The target was a DUF6892 domain-containing protein from Streptomyces, and the sequence used may represent just one domain of it.

Target sequence: MAAFKDFNLKLVVIDVLMYRQGLLTPAFDLDTRMRERGIEIPAVYVLENDIDDEILDESRTFFEELVIADELLAEVDLLCFDAGQEIYRHCAPAWGGEDDLFDIRSLDDLALLPNLKRVTAVHDGVLVAPGKWETFAARGIEAS

Its binding site combined a small hydrophobic patch, on and beside a helix, with a stretch of loops rich in glycine and acidic residues. The starting binder was a 63-residue miniprotein that met this surface with two helices.

Starting sequence: MYMSKTEYYLERLKEIYDQILEHYEAAVEEGDEEKAEKLKGFVDLVIDMLKEAEVRYEAELRQ

Predicted starting complex, target first:
């Protein structure tokens, strides 16, 4: 059973498996869930309630509790640290990227990804872990 | 080439603006005055947020 120490890194892994590859199913779809609660426009809801700078409780609970099988983690060969990933819209529908809400500060969980070969958006994205370039180089991971 | 967080924020705000505007126009078409007035307020808010985000982006480019 894999346990992530860094929730924001877990989100990037989930983005790959759930939204890019479709291997982790069923996908969490915030719009559908909020419509079931009578919320037609999620961005308006969070702006109206001044929670546009937070991960919604329903999203946090779902992704924190999500258990990812080791065989799925082994399928991850590329991570992108881009600020525009789909999972962020399912967590904070009006998130603007100007804060540290999704910043990844530790790469210790790379140990959970035995087949990771390449990472992208290392400089300009959400990855702010100290020593990140050295960590990738030491593990033989191509970083750009 | 990957874009900065500020560039992504500009694009996201444009998407939000389009979404709210679409619902606003539908509310007007349906004659739902209360909903239309509320949504117009959020259109104006997002326009202000867009202006502020553009200032930050332009400042980023000057660096």
């Amino acid at each position: 059973m894999a346990a992530f120490k860094d929730f924001n890194l877990k989100l990037v892994v989930i983005d790959v498996l759930m939204y890019r590859q479709g291997l982790l199913t069923p996908a969490f779809d915030l719009d559908t869930r909020m419509r079931e609660r009578g919320i037609e426009i999620p961005a308006v809801y969070v702006l109206e309630n001044d929670i546009d700078d937070e991960i919604l409780d329903e999203s946090r609970t779902f992704f924190e509790e999500l258990v990812i099988a080791d065989e799925l983690l082994a399928e991850v060969d590329l991570l992108c640290f881009d600020a525009g990933q789909e999972i962020y819209r399912h967590c904070a529908p009006a998130w603007g990227g100007e804060d540290d809400l999704f910043d990844i500060r530790s790469l210790d969980d790379l140990a959970l990804l035995p087949n990771l070969k390449r990472v992208t958006a290392v400089h300009d994205g959400v990855l702010v872990a100290p020593g990140k370039w050295e960590t990738f180089a030491a593990r033989g991971i191509e970083a750009s | 080439m990957y874009m900065s967080k500020t560039e992504y924020y500009l694009e996201r705000l444009k998407e939000i603006y389009d979404q709210i505007l679409e619902h606003y126009e539908a509310a007007v078409e349906e004659g739902d005055e209360e909903k239309a007035e509320k949504l117009k307020g959020f259109v104006d808010l997002v326009i202000d947020m867009l202006k502020e985000a553009e200032v930050r982006y332009e400042a980023e480019l000057r660096q």

In the starting model, the binder's I16, Q19, I20 and H23 on helix 1, with F42 and M49 on helix 2, covered the patch formed by the target's I41, A43, V44 and L47. Beside it, binder K35 and K38 paired with target E40 and E48. Toward the binder's N-terminus, Y2, K5, Y8, Y9 and R12 lay against the target's loops. Every structure and every effect on binding described here was computed, and none was measured.

The first variant carried Q19E, in helix 1, and came out ahead in the prediction. Glutamine had rested against the target's I41, and glutamate, which has nearly the same shape, did likewise. Elsewhere, binder Y9 gained a contact with target W95. The new charge found no salt-bridge partner, so the local contacts did not explain the gain. Q19E became part of the working design.

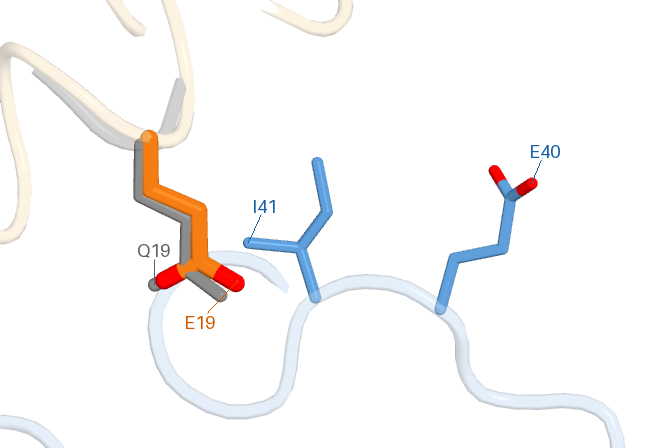
Q19E is shown near target E40 and I41, with the old side chain in gray, the new one in orange and the target's residues in blue. The close-ups each come from a single predicted structure, whose polar contacts are dashed; some don't hold up in repeat predictions, and the text doesn't count them.

The neighboring mutation I20V was predicted to be harmful. Isoleucine had sat against the target's V44, whereas valine, shorter by one carbon, only grazed V44 and I41. Binder F42 also lost its contact with target L47, suggesting that a small loss of bulk could unsettle the packing across the patch. I20 stayed.

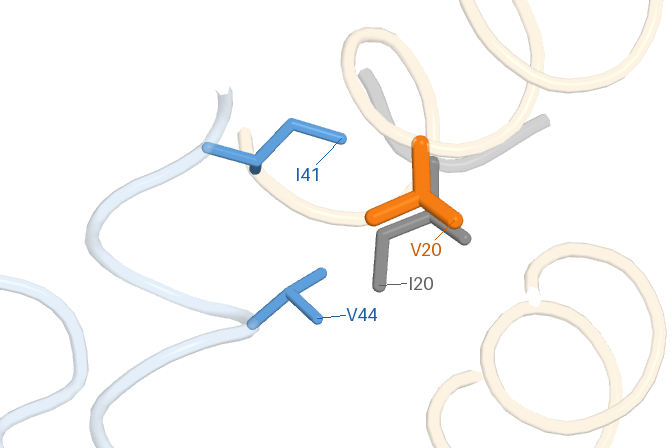
I20V is shown with target I41 and V44.

Y2N, in the binder's N-terminal loop, was predicted to be harmless, with no real gain either. Tyrosine had lain against the target's T120 and A121 and hydrogen-bonded to S144. Asparagine kept only the A121 contact, and binder K5 lost a hydrogen bond to the backbone of target D99. The ring's contacts apparently counted for little in this setting. The mutation was not adopted.

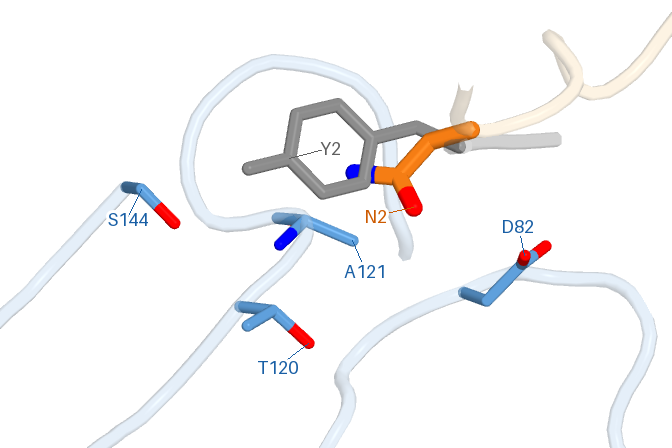
Y2N is shown with target D82, T120, A121 and S144.

Changing the first residue with M1L left the prediction about level. Methionine had made no lasting contact with the target, and leucine merely brushed its D82. Chain ends are often mobile, which may be why exchanging one hydrophobic side chain for another mattered so little. The working design kept M1.

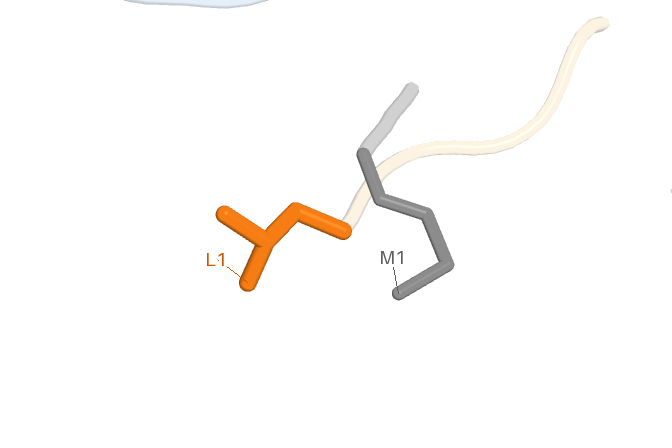
M1L is shown, with no target residue near enough to be drawn.

E11R, in helix 1, was predicted to be neutral. Neither side chain engaged the target steadily. A positive charge might seem attractive against so acidic a protein, but here it had no partner, and the mutation was left out.

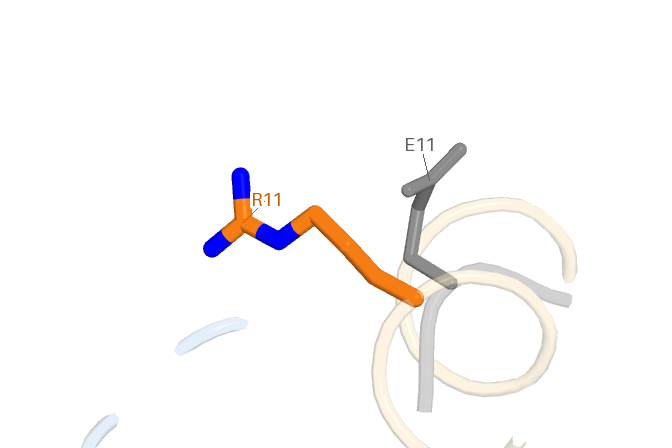
E11R is shown without target residues, as none lay close by.

The next variant paired E7R in helix 1 with M49L in helix 2, and it came out ahead in the prediction. Position 7 had no stable contact with the target before or after, and leucine at 49 gave up methionine's contact with target L47. The new contacts appeared elsewhere, with binder M3 meeting target G84 and binder K5 meeting target W95. The binder may have settled more closely against the loops, but neither mutation could be credited individually. Both joined Q19E in the working design.

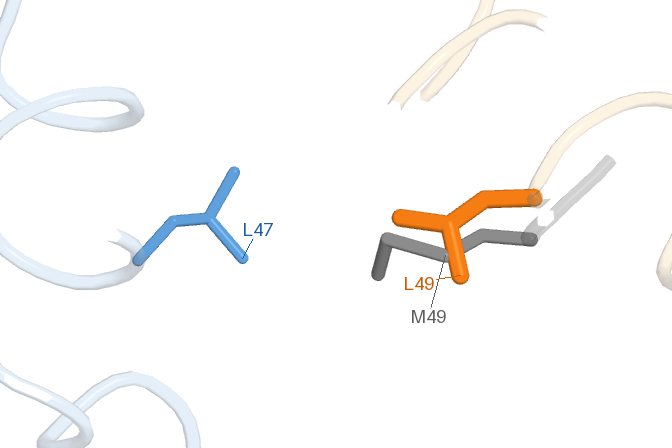
M49L is shown beside target L47.

L13F in helix 1 and K38F in helix 2 were together predicted to be very harmful. L13 had made no regular contact with the target, while K38 had formed a salt bridge with its E48. The variant could not be placed reliably on the target, so its contacts were unknown. Phenylalanine cannot form that salt bridge, and a ring at 13 might have crowded the binder's own helices, but these remained guesses. Both mutations were discarded.

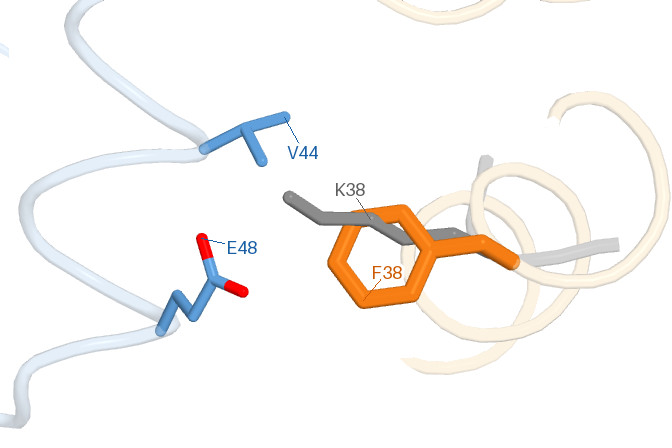
K38F is shown with target V44 and E48, with the variant laid onto the earlier design's pose.

Combining Y2N with K38F put the variant far behind in the prediction. F38 lay against the target's V44 and E48, replacing a charge pair with a nonpolar ring beside a carboxylate. N2 left the tyrosine's place on target T120 and A121 and hydrogen-bonded to the backbone of G125. Meanwhile, binder M3 lost its packing against target D82 and the hydrogen bonds from its backbone to D82 and A83. Either end of the interface could have been responsible, and neither mutation was kept.

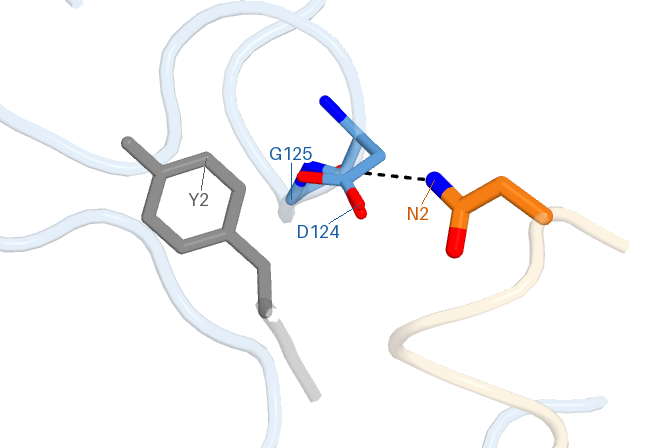
Y2N is shown with target D124 and G125, with the old binder laid onto the new pose.

L39F, in helix 2, was predicted to be strongly harmful. Leucine had only just reached the target's I41, and phenylalanine made fuller contact with it, but binder F42 came away from target L47. The larger ring plausibly acted as a wedge, gaining a local contact at the expense of the fit one helical turn along. L39 was retained.

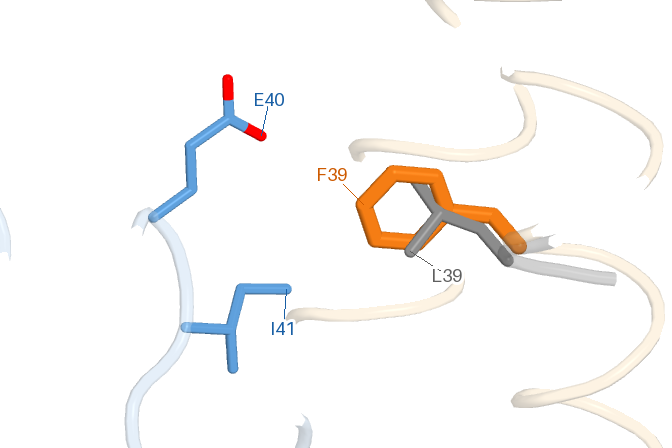
L39F is shown near target E40 and I41.

A variant with S4Q in the N-terminal loop and R56H in helix 2 came out far behind in the prediction. Serine had skimmed the target's A83 and D124, and glutamine leaned more fully on D124. Arginine had lain along target E98 and formed a salt bridge with it, whereas the shorter, mostly uncharged histidine held no contact. Binder M3 again lost its interactions with target D82 and its backbone hydrogen bond to A83. New contacts from binder Y9 to target G96 and E98, and from binder R12 to G96, evidently did not compensate. The damage could not be assigned to one mutation, and both were dropped.

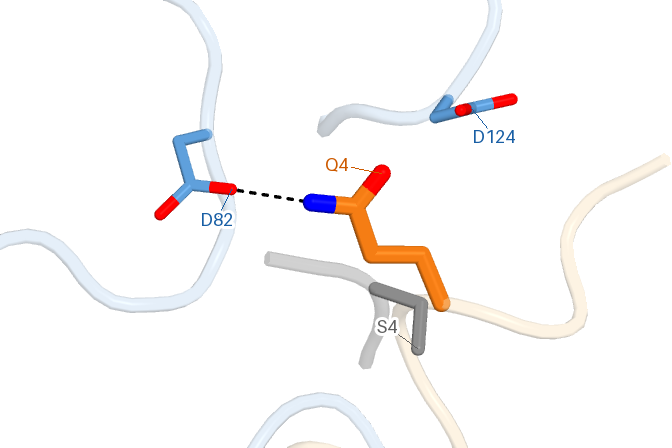
S4Q is shown with target D82 and D124.

With E33T, in helix 2, the prediction was essentially unchanged. Both glutamate and threonine stayed clear of lasting contact with the target, as expected of a position outside the interface. The working design remained as it was.

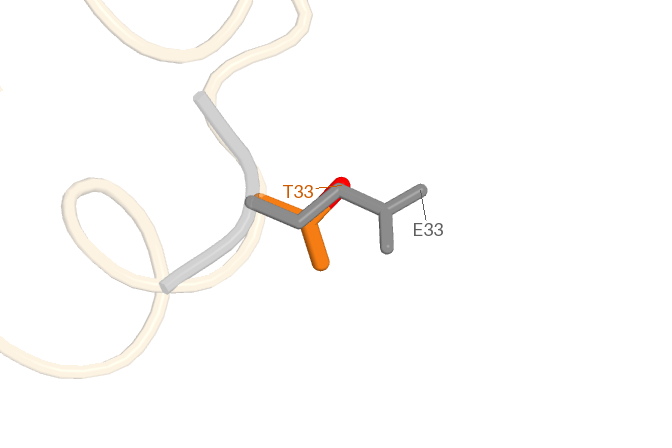
E33T is shown, with no target residue within drawing distance.

Y2N was then tried alone on the working design that now included E7R and M49L, and it was predicted to be harmful. Asparagine traded the tyrosine's contacts with target T120 and A121 for a hydrogen bond to the backbone of G125. Binder M3 lost its packing against target D82 and G84 and its backbone hydrogen bond with A83, although binder E15 gained a salt bridge to target R89. Since Y2N had earlier been harmless, the cost probably came from displacing M3 in this background. The setback was smaller than with Y2N and K38F together, which suggested that K38F had done harm of its own. The variant was set aside.

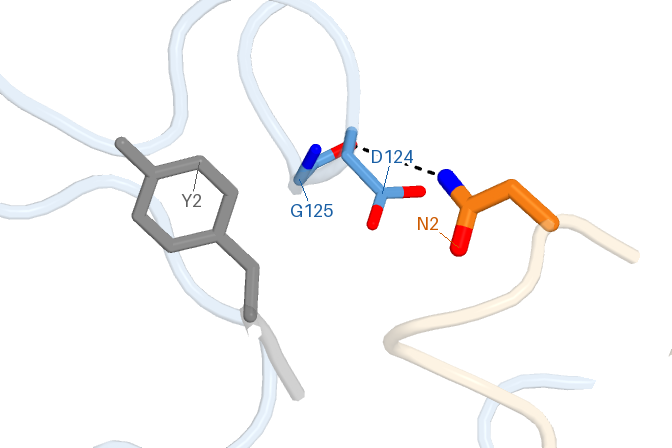
Y2N is shown near target D124 and G125, with the old binder superimposed on the new pose.

I20V, repeated on this same working design, fell far behind in the prediction. Valine settled against the target's I41 in place of V44, and binder F42 once more lost target L47. Seeing that loss in two backgrounds strengthened the inference that isoleucine helped seat both helices on the patch. I20 was kept.

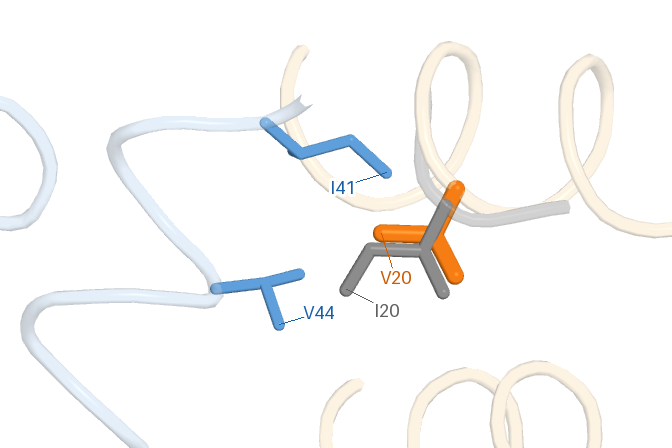
I20V is shown alongside target I41 and V44.

A larger residue at the same position, I20Y, was predicted to be very harmful. Where isoleucine had fitted against target V44, the tyrosine variant gave no trustworthy arrangement of the complex to inspect. Its bulky ring and polar hydroxyl may not have been accommodated. Taken with valine, this pointed to a narrow size preference at position 20, and the mutation was rejected.

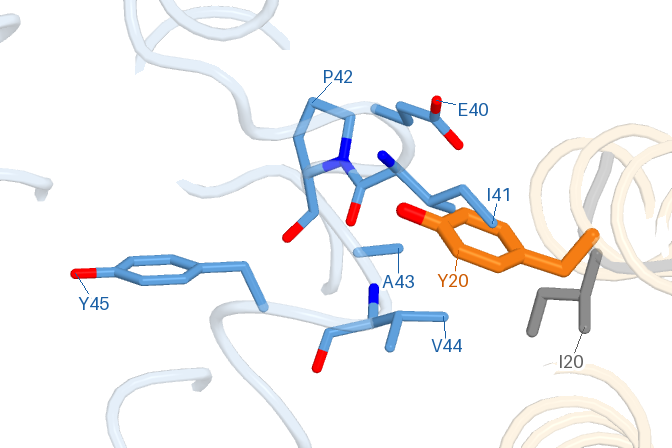
I20Y is shown with target residues E40 through Y45, with the variant laid onto the earlier design's pose.

E19R and R56N, made together, came out far behind in the prediction. E19 had rested on the target's I41 and R56 had paired with its E98, but the variant's placement was too uncertain to read new contacts from. Both variants that removed R56 had fared badly, consistent with a useful salt bridge, though each carried a second mutation that could have been to blame. Neither change was carried forward.

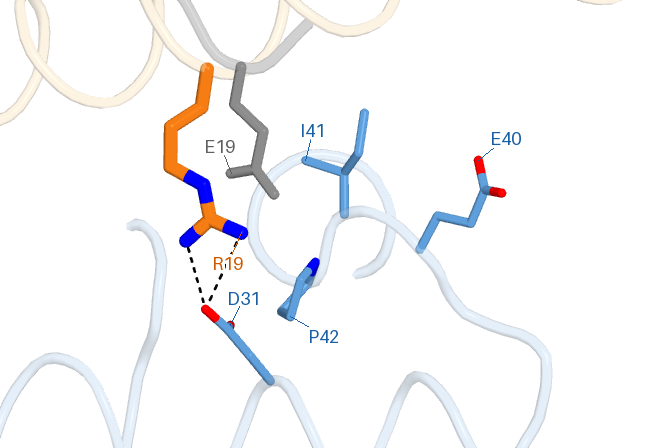
E19R is shown with target D31, E40, I41 and P42.

Y2N combined with Y9G, in helix 1, was predicted to be helpful. N2 kept the tyrosine's contact with target A121 while losing T120, and this time binder M3 held its place. Y9 had lain against the target's W95 and G96, whereas glycine scarcely reached G96, and binder K5 lost a contact with target A83. Because Y2N alone had been harmful on the same working design, Y9G appeared to make the difference, at least alongside N2; it was never tested alone. Glycine usually destabilizes a helix, and the thinner contacts did not explain the gain. Perhaps removing the ring let helix 1 sit more comfortably against the target's loop. Both mutations were kept.

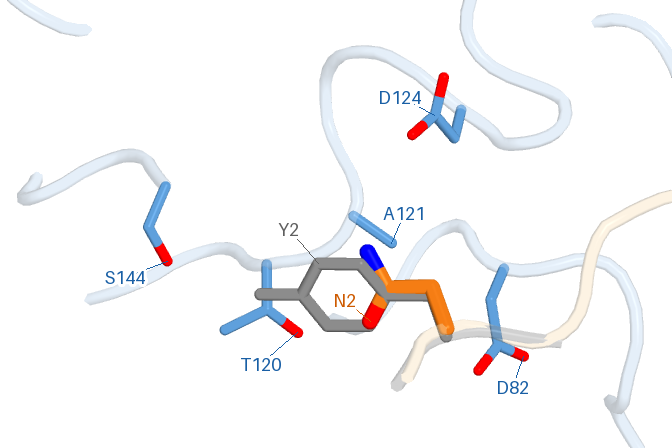
Y2N is shown with target D82, T120, A121, D124 and S144.

That variant was the best design overall. It carried Y2N, E7R, Y9G, Q19E and M49L, came out far ahead of the starting binder in the prediction, and had a confidently modelled interface.

Final sequence: MNMSKTRYGLERLKEIYDEILEHYEAAVEEGDEEKAEKLKGFVDLVIDLLKEAEVRYEAELRQ

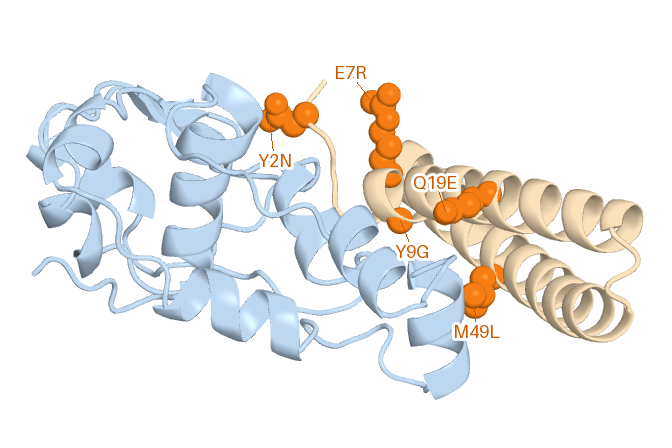
The whole final complex is shown with the target in pale blue, the binder in pale orange and the side chains that differ from the start as orange spheres.

Against this target, the predictions favored a closely fitted cover for the hydrophobic patch: binder I16 on target A43 and A94, I20 on V44, and the aromatic F42 across V44, L47 and E48. Isoleucine was preferred to both valine and tyrosine at 20, and leucine to phenylalanine at 39. At the patch's edge, glutamate did better than glutamine at 19 against target I41, while binder H23 hydrogen-bonded to target E40.

The favored design also placed long, charged side chains where they had partners. Binder K5, K35, K38 and R56 paired with target D103, E40, E48 and E98, respectively, and binder E15 with target R89. Along the loops, binder Y8 laid its ring against target A83, G84 and W95, binder R12 hydrogen-bonded to the backbone of target P93, and the backbone of binder M3 bonded to target D82 and A83. Many of these positions were never mutated, so their roles rested on modelled contacts alone.

The predictions argued against changes that displaced the binder's M3, pulled its F42 off target L47, or gave up the salt bridges at 38 and 56, although those two positions were only changed alongside others. They were indifferent to the substitutions tried at 1, 11 and 33, and favored asparagine at 2 only together with glycine at 9. Overall, they favored preserving the fit of the whole interface over adding bulk for one more local contact.